The target is the phosphoenolpyruvate-dependent sugar phosphotransferase system protein EIIA 2, from Eubacteriales.

Target sequence: MFITDLLNEDGILLSASVANKEEAINMLISGPHRFGVLADAATCHADVLVRESQGTTALPGGIAIPHAKSRGVASLGVNVLTVPGGVDFGAADGSKSRLVFLLVGPEHDPSGYLEMLSSLLKLFTKNDQLVERLVAAKTSGEFLSILREAEGK

Starting minibinder sequence: MTIEEIIEAIKKAAEKKGGTVKYTFDKESGLYEIKIHSPSEDKLVPFDELKSLVNSPDVWAMLEYDITGTLTVVWIKER

Predicted starting complex, target first:
Amino acid sequence: MFITDLLNEDGILLSASVANKEEAINMLISGPHRFGVLADAATCHADVLVRESQGTTALPGGIAIPHAKSRGVASLGVNVLTVPGGVDFGAADGSKSRLVFLLVGPEHDPSGYLEMLSSLLKLFTKNDQLVERLVAAKTSGEFLSILREAEGK
Amino acid sequence: MTIEEIIEAIKKAAEKKGGTVKYTFDKESGLYEIKIHSPSEDKLVPFDELKSLVNSPDVWAMLEYDITGTLTVVWIKER
């Protein structure tokens, strides 16, 4: 399963401005486009914040991957936000996150929630330039094209 | 502390509770994925213990529980 199998243009929010990680997560869940996998957005939001409080999901190099399983989620889903000015997710290298991938799954998920998290980690620990290319994307179509190429599609 | 030493410490912690450990290495990313299968929820390796085992200036790590499957995953990479 590829990240681009779960992500469509409606789930890509480019050039956002947010004050903190809580606002970034809220925008990914309840932003201008509806996140179709949610049965209960408030429960999903709370569960993602609980997981984030247990330890940063930021990688070195400017990406954060907030994630949770939740009773408020009907199926595995991904949304993404770019933040040119950066938002603090507490990365170990001190960098602000300019790319934020939200991953959510149902509480009892046979469809590979941890496998998708593994795929995200492998992709974004492999090539630091991928974050810069994705943040520079001017359209959701360009964003998807870059990401498909990085996945070897 | 090397990644090999960290993996061995994780194996010992899991085996004390009846668990098993398998891991893979992805050459392209340099990422290790360590899967800890515990026999029951009360036999999971505590999160604080795992955090201590991976706490090193030489590595980056991320930890996840999947209690419903009694699976814990540790991703680790050399800095």

All structures and binding changes described here are computed predictions, not measurements.

Carrying Met62Tyr, the binder is predicted to bind less well than the starting sequence, which remains the template, the best design so far. On the binder's third strand, Met62 rests against target Thr57 and Leu121. Tyrosine keeps both and also reaches His67 and Leu117, but binder Trp60 trades target Leu121 for Thr125, and binder Asp66 leaves target Leu114. The rigid ring may gain its contacts at its neighbours' expense.

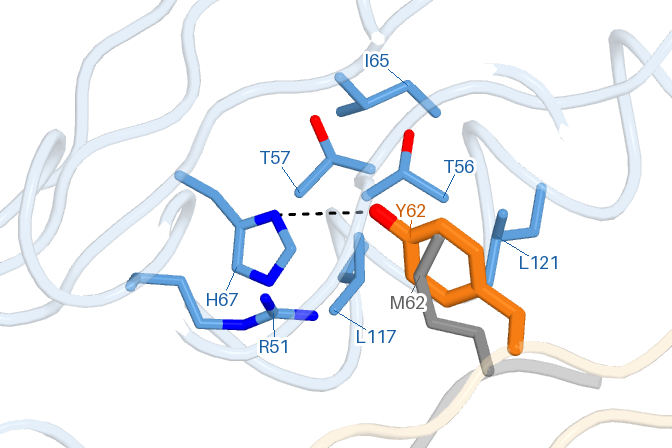
Met62Tyr, with the old side chain gray, the new one orange, and target residues including Thr57, His67 and Leu121 blue. Here and below, any dashes link polar atoms that lie close in one sampled model; the text counts only contacts that most of the models share.

The design with Lys51Arg and Glu64Asp looks, in the model, like a worse binder than the template. In the binder's second helix, Lys51 hydrogen bonds to the backbone of target Gln54, which arginine only brushes. On the third strand, the shorter Asp64 preserves glutamate's salt bridge to target Arg51 and hydrogen bond to target His67. The lost backbone bond is a plausible cause, though this pair cannot separate the swaps.

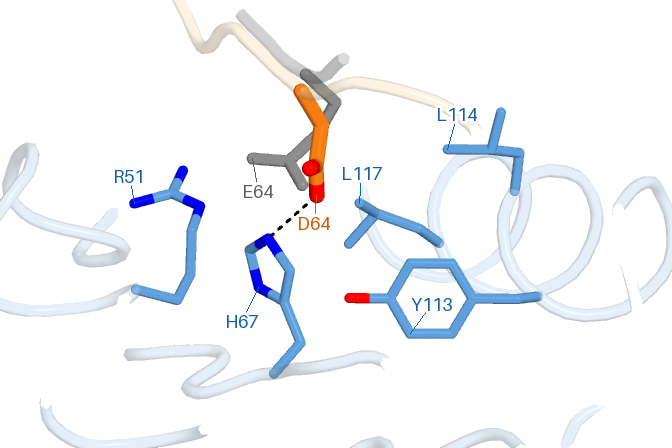
Glu64Asp beside target Arg51, His67, Leu114 and Leu117.

Swapping in Phe47Arg is expected to make a stronger binder. Phe47, in the second helix, has no lasting contact with the target, whereas arginine lies against target Gln54 and hydrogen bonds to it. A long side chain tipped with hydrogen bond donors seems to suit this polar patch, offering something a phenyl ring cannot. This design becomes the template.

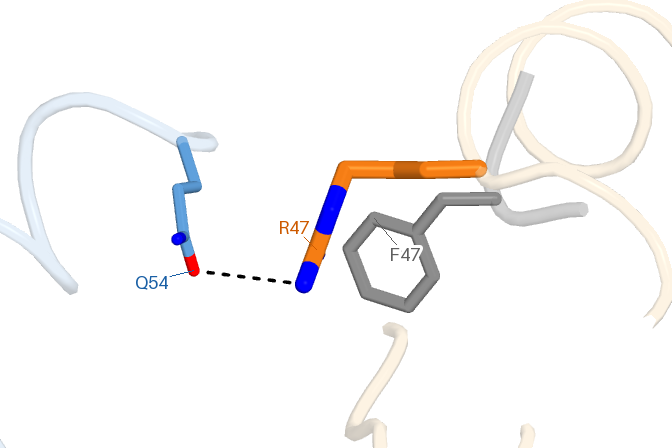
Phe47Arg beside target Gln54.

Versus the template, the Glu28Gln design is predicted to be about as good a binder. Glu28 sits in a binder loop and forms a salt bridge with target Lys126, while uncharged glutamine hardly meets that lysine. The bridge apparently adds little, as is common for charge pairs exposed to water. The template keeps Glu28.

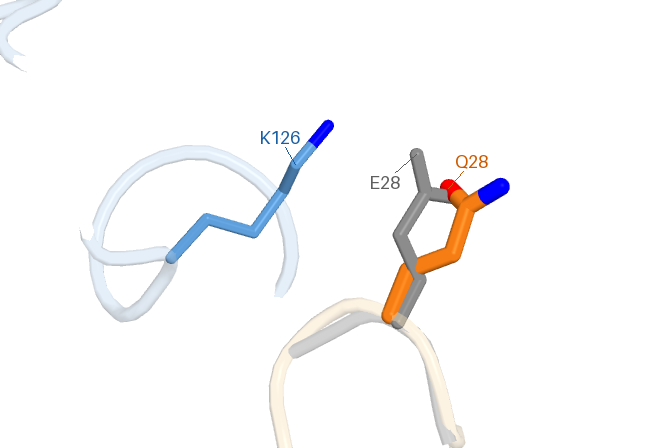
Glu28Gln beside target Lys126.

I'd call Asp26Glu with Met62Ala a heavy loser for predicted binding. On the first strand, Glu26 largely gives up aspartate's contact with target Lys122. Alanine is too short to reach target Thr57 and Leu121 as Met62 does. Binder Leu63 also loses its backbone hydrogen bond to target Arg51, and binder Arg47 ends up near that same positive residue. A gap in the hydrophobic packing is a likely cost, but neither swap is tested alone.

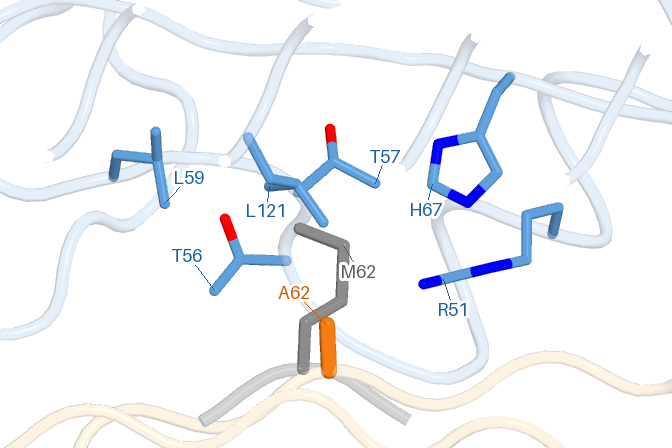
Met62Ala among target Thr57, Leu59, His67 and Leu121.

With Met62Tyr and Glu64Trp, the binder's modelled binding is greatly impaired relative to the template. Tyr62 spreads across more of the target than methionine does and hydrogen bonds to target His67. Trp64 exchanges glutamate's bonds to target Arg51 and His67 for contact with Tyr113, Leu114 and Leu117. Two large rings on one face of a strand may be more than this surface can comfortably accept, however much of it they touch.

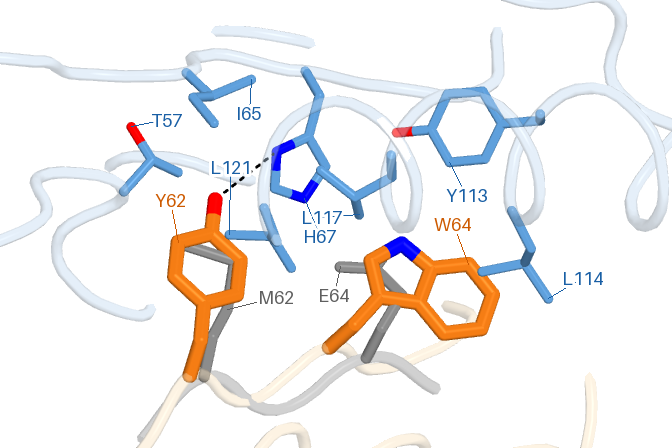
Met62Tyr and Glu64Trp with target Thr57, His67, Tyr113, Leu114 and Leu117.

The design with Ser29His and Arg47Lys looks like a far worse binder than the template in the prediction. In a binder loop, histidine leans on target Lys122 just as serine does. Lys47 retains the positive charge but loses arginine's hydrogen bond and close fit to target Gln54. This suggests that charge alone is not enough at position 47, although the bulkier histidine may share the blame.

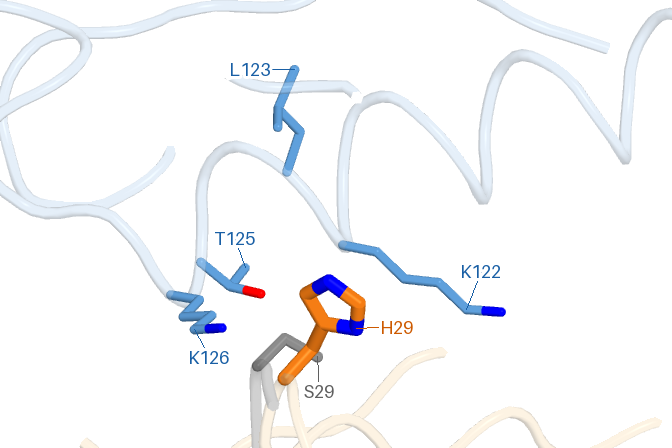
Ser29His near target Lys122, Thr125 and Lys126.

Swapping in Glu28Gln and Leu63Asn is predicted to weaken binding. Gln28 again gives up the salt bridge to target Lys126, but that swap alone is neutral on this template, so suspicion falls on Leu63Asn. Leu63, on the third strand, hydrogen bonds through its backbone to target Arg51, and with asparagine the bond disappears. The leucine side chain may help hold the strand where its backbone can reach the target.

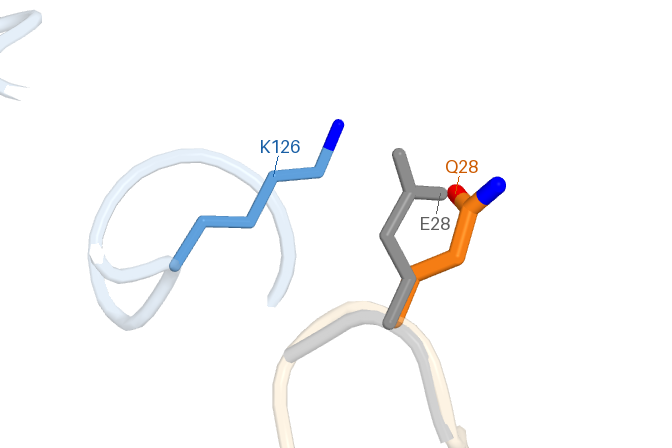
Glu28Gln and the target's Lys126.

Against the template, the Glu64Tyr design is computed to bind about equally well, and it is not carried forward. The salt bridge to target Arg51 and hydrogen bond to target His67 give way to ring contacts with Tyr113 and Leu114. Binder Val73 and Trp75 also settle against target Leu114. New hydrophobic packing appears to offset the lost polar bonds at a position within reach of both kinds of surface.

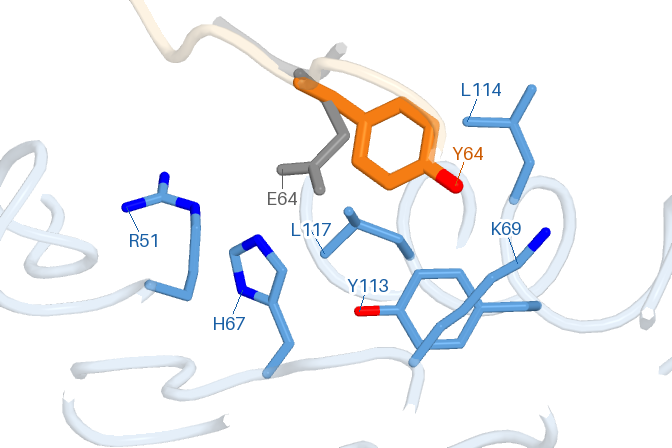
Glu64Tyr among target Arg51, His67, Tyr113 and Leu114.

I'd call Asp66Ala neutral for predicted binding, so the template stands. Alanine removes this binder loop's salt bridge to target Lys69. However, neighbouring binder Ile67 gains a backbone hydrogen bond to the same lysine and meets target Tyr113. The loop seems to have another way to dock, which would make its acidic side chain dispensable.

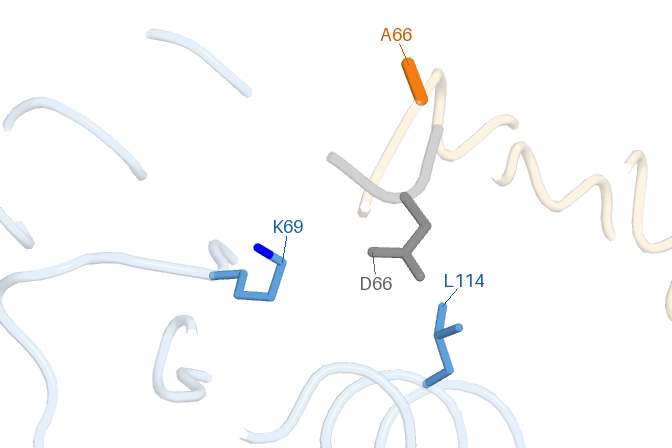
Asp66Ala near target Lys69 and Leu114.

Carrying Arg79His, the binder is essentially unchanged in modelled binding. At the very end of the binder chain, arginine only grazes target Ala92, and histidine only grazes target Pro60. With no firm contact before or after, there is probably little to gain or lose. The template keeps Arg79.

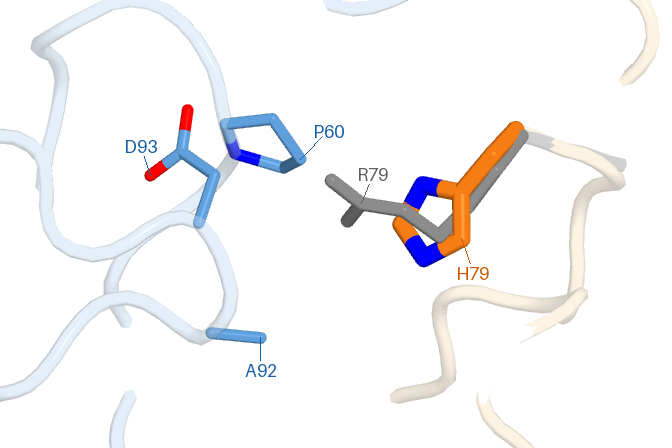
Arg79His near target Pro60, Ala92 and Asp93.

The design with Leu31Phe and Arg79Glu is modelled as a poorer binder than the template. On the second strand, Phe31 keeps leucine's contacts with target Leu121 and Lys122 and adds Thr125, while Glu79 stays at the fringe. Binder Lys77 now lies against target Thr125 but loses its hydrogen bond to that residue's backbone. The larger ring may disturb this bond, though the charge reversal at position 79 could also contribute.

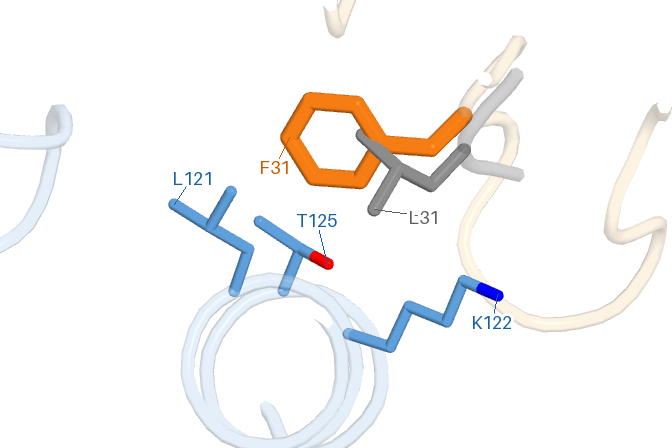
Leu31Phe beside target Leu121, Lys122 and Thr125.

Swapping in Glu64Asp alone is expected to leave an equally good binder, and the template is retained. Despite being one carbon shorter, aspartate maintains the salt bridge to target Arg51 and the hydrogen bond to target His67. This points to Lys51Arg as the likelier cause of the earlier loss when the two were paired, with the caution that the template has since acquired Arg47.

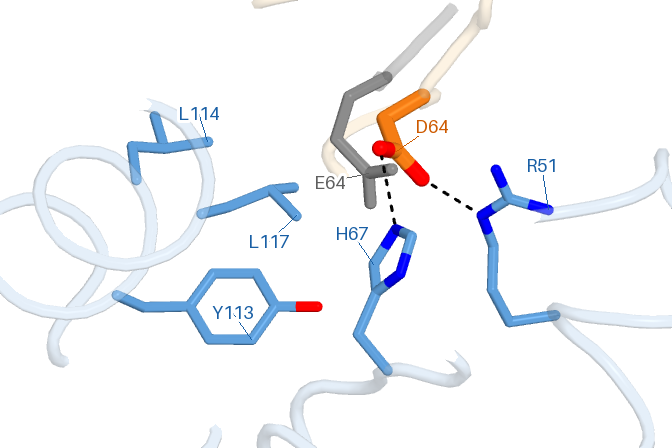
Glu64Asp with target Arg51, His67 and Tyr113.

Versus the template, the design with Lys27Glu and Lys35His is predicted to be the stronger binder. Neither lysine holds a steady target contact, nor does Glu27 in its loop, and His35 on the second strand only skims target Leu114. Elsewhere, binder Ile67 gains a backbone hydrogen bond to target Lys69 and nestles against Tyr113 and Leu114, while binder Asp66 loses its salt bridge and Trp75 its contact with target Ser118. The swapped residues' own contacts do not explain the gain, which may be indirect. Both swaps join Arg47 in the new template.

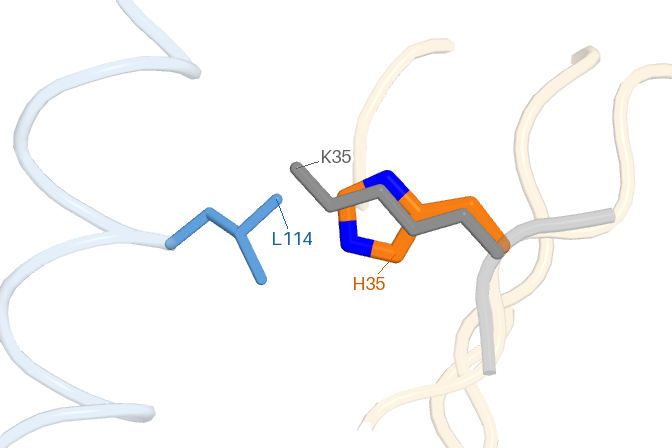
Lys35His near target Leu114.

I'd call Met62Tyr with Glu64Gln neutral for computed binding, and neither swap is kept. Tyr62 leaves methionine's partner, target Leu121, but hydrogen bonds to target Arg51 and His67. Gln64 bonds to the same pair without glutamate's salt bridge. Binder Lys51 loses its bond to target Gln54, and binder Trp60 leaves Leu121. Since tyrosine alone hurt the starting design, its effect seems to depend on its surroundings, whether Gln64 or the newer template.

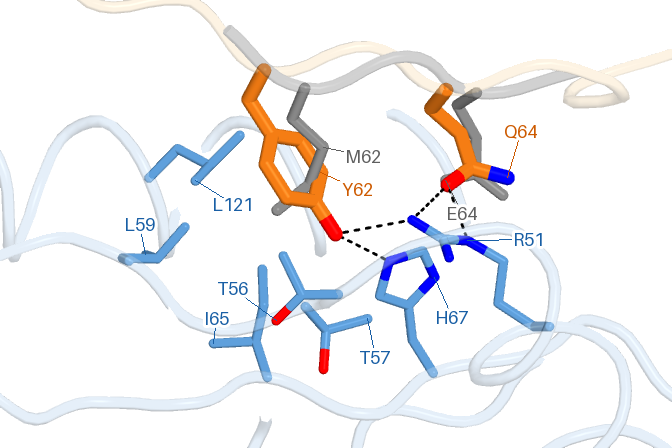
Met62Tyr and Glu64Gln among target Arg51, Thr57, Leu59, Ile65 and His67.

With Asp26Tyr and Val73Tyr, the binder is impaired in predicted binding. Each tyrosine keeps its predecessor's partner: target Lys122 for position 26, and target Leu114 for position 73 on the fourth strand. Binder Ile67, however, loses its hold on target Lys69, Tyr113 and Leu114, and new hydrogen bonds from binder Ser29 and Trp60 do not appear to compensate. A ring at position 73 may crowd the Ile67 loop, though the swaps are not separated.

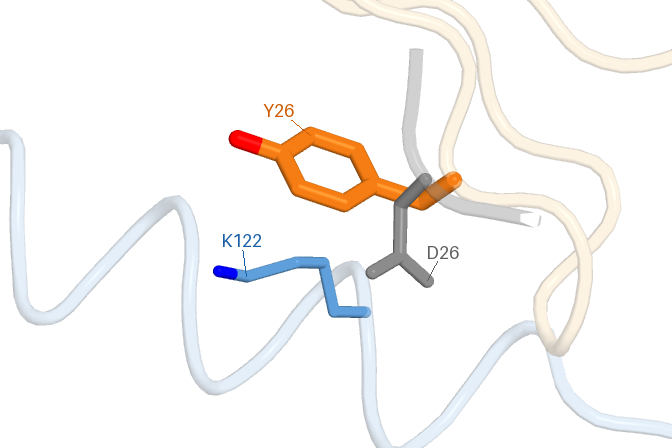
Asp26Tyr beside target Lys122.

The Glu64Pro design looks, as modelled, like a much worse binder than the template. Proline loses the bonds to target Arg51 and His67, and binder Ile67 slips off target Leu114. Tyrosine gave up the same bonds harmlessly, but supplied packing in return. Proline offers almost none, and its constrained backbone, lacking an amide hydrogen, probably distorts the third strand.

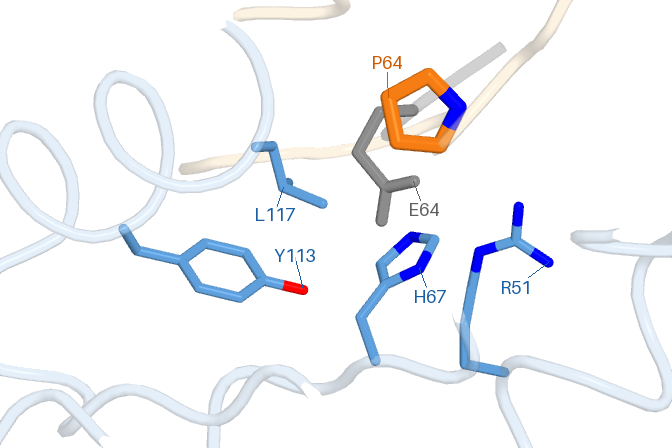
Glu64Pro near target Arg51, His67, Tyr113 and Leu117.

Swapping in Leu31Ile and Lys77Arg is expected to leave a weaker binder than the template. Ile31 keeps target Leu121 and Lys122 and adds Thr125. On the fourth strand, Arg77 loses lysine's hydrogen bond to the backbone of target Thr125 and brings its positive charge close to target Lys126, whose salbridge partner, binder Glu28, lets go. The lost hydrogen bond and charge repulsion are plausible costs, but isoleucine's branched shape may matter too.

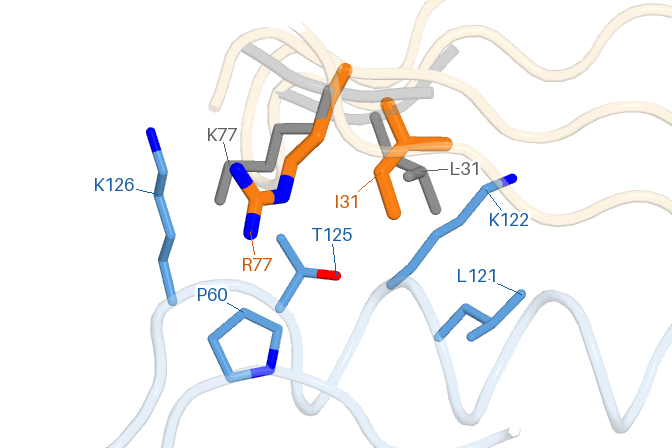
Leu31Ile and Lys77Arg with target Leu121, Lys122, Thr125 and Lys126.

The best design overall carries Lys27Glu, Lys35His and Phe47Arg. It is predicted to bind far better than the starting sequence, with a confidently modelled interface.

Final sequence: MTIEEIIEAIKKAAEKKGGTVKYTFDEESGLYEIHIHSPSEDKLVPRDELKSLVNSPDVWAMLEYDITGTLTVVWIKER

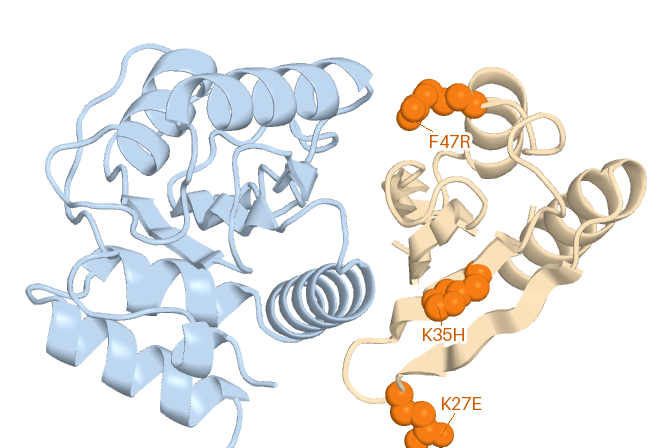
The final complex, with the target pale blue, the binder pale orange, and the side chains from Lys27Glu, Lys35His and Phe47Arg as orange spheres.

For this target, the predictions favor a binder sheet with a hydrophobic face. Binder Leu31, Trp60, Met62, Val73 and Trp75, helped by loop residue Ile67, cover target Leu114, Leu117, Leu121 and their neighbours. Flexible methionine is the safest choice tried at position 62. Around this patch, the favored side chains are hydrogen bond donors: arginine at binder position 47 for target Gln54, and lysines at 51 and 77 for the backbones of target Gln54 and Thr125. Binder Leu63 is worth keeping, as are Glu27 and His35 together.

Binder position 64 accepts either an acid that engages target Arg51 and His67 or a tyrosine that packs nearby, and the salt bridges from binder Glu28 and Asp66 each appear expendable. The predictions disfavor proline at 64 and the pairing of Tyr62 with Trp64. Less certainly, because the evidence comes from paired swaps, they also disfavor alanine at 62, bulky rings at 31 or 73, and treating lysine and arginine as interchangeable.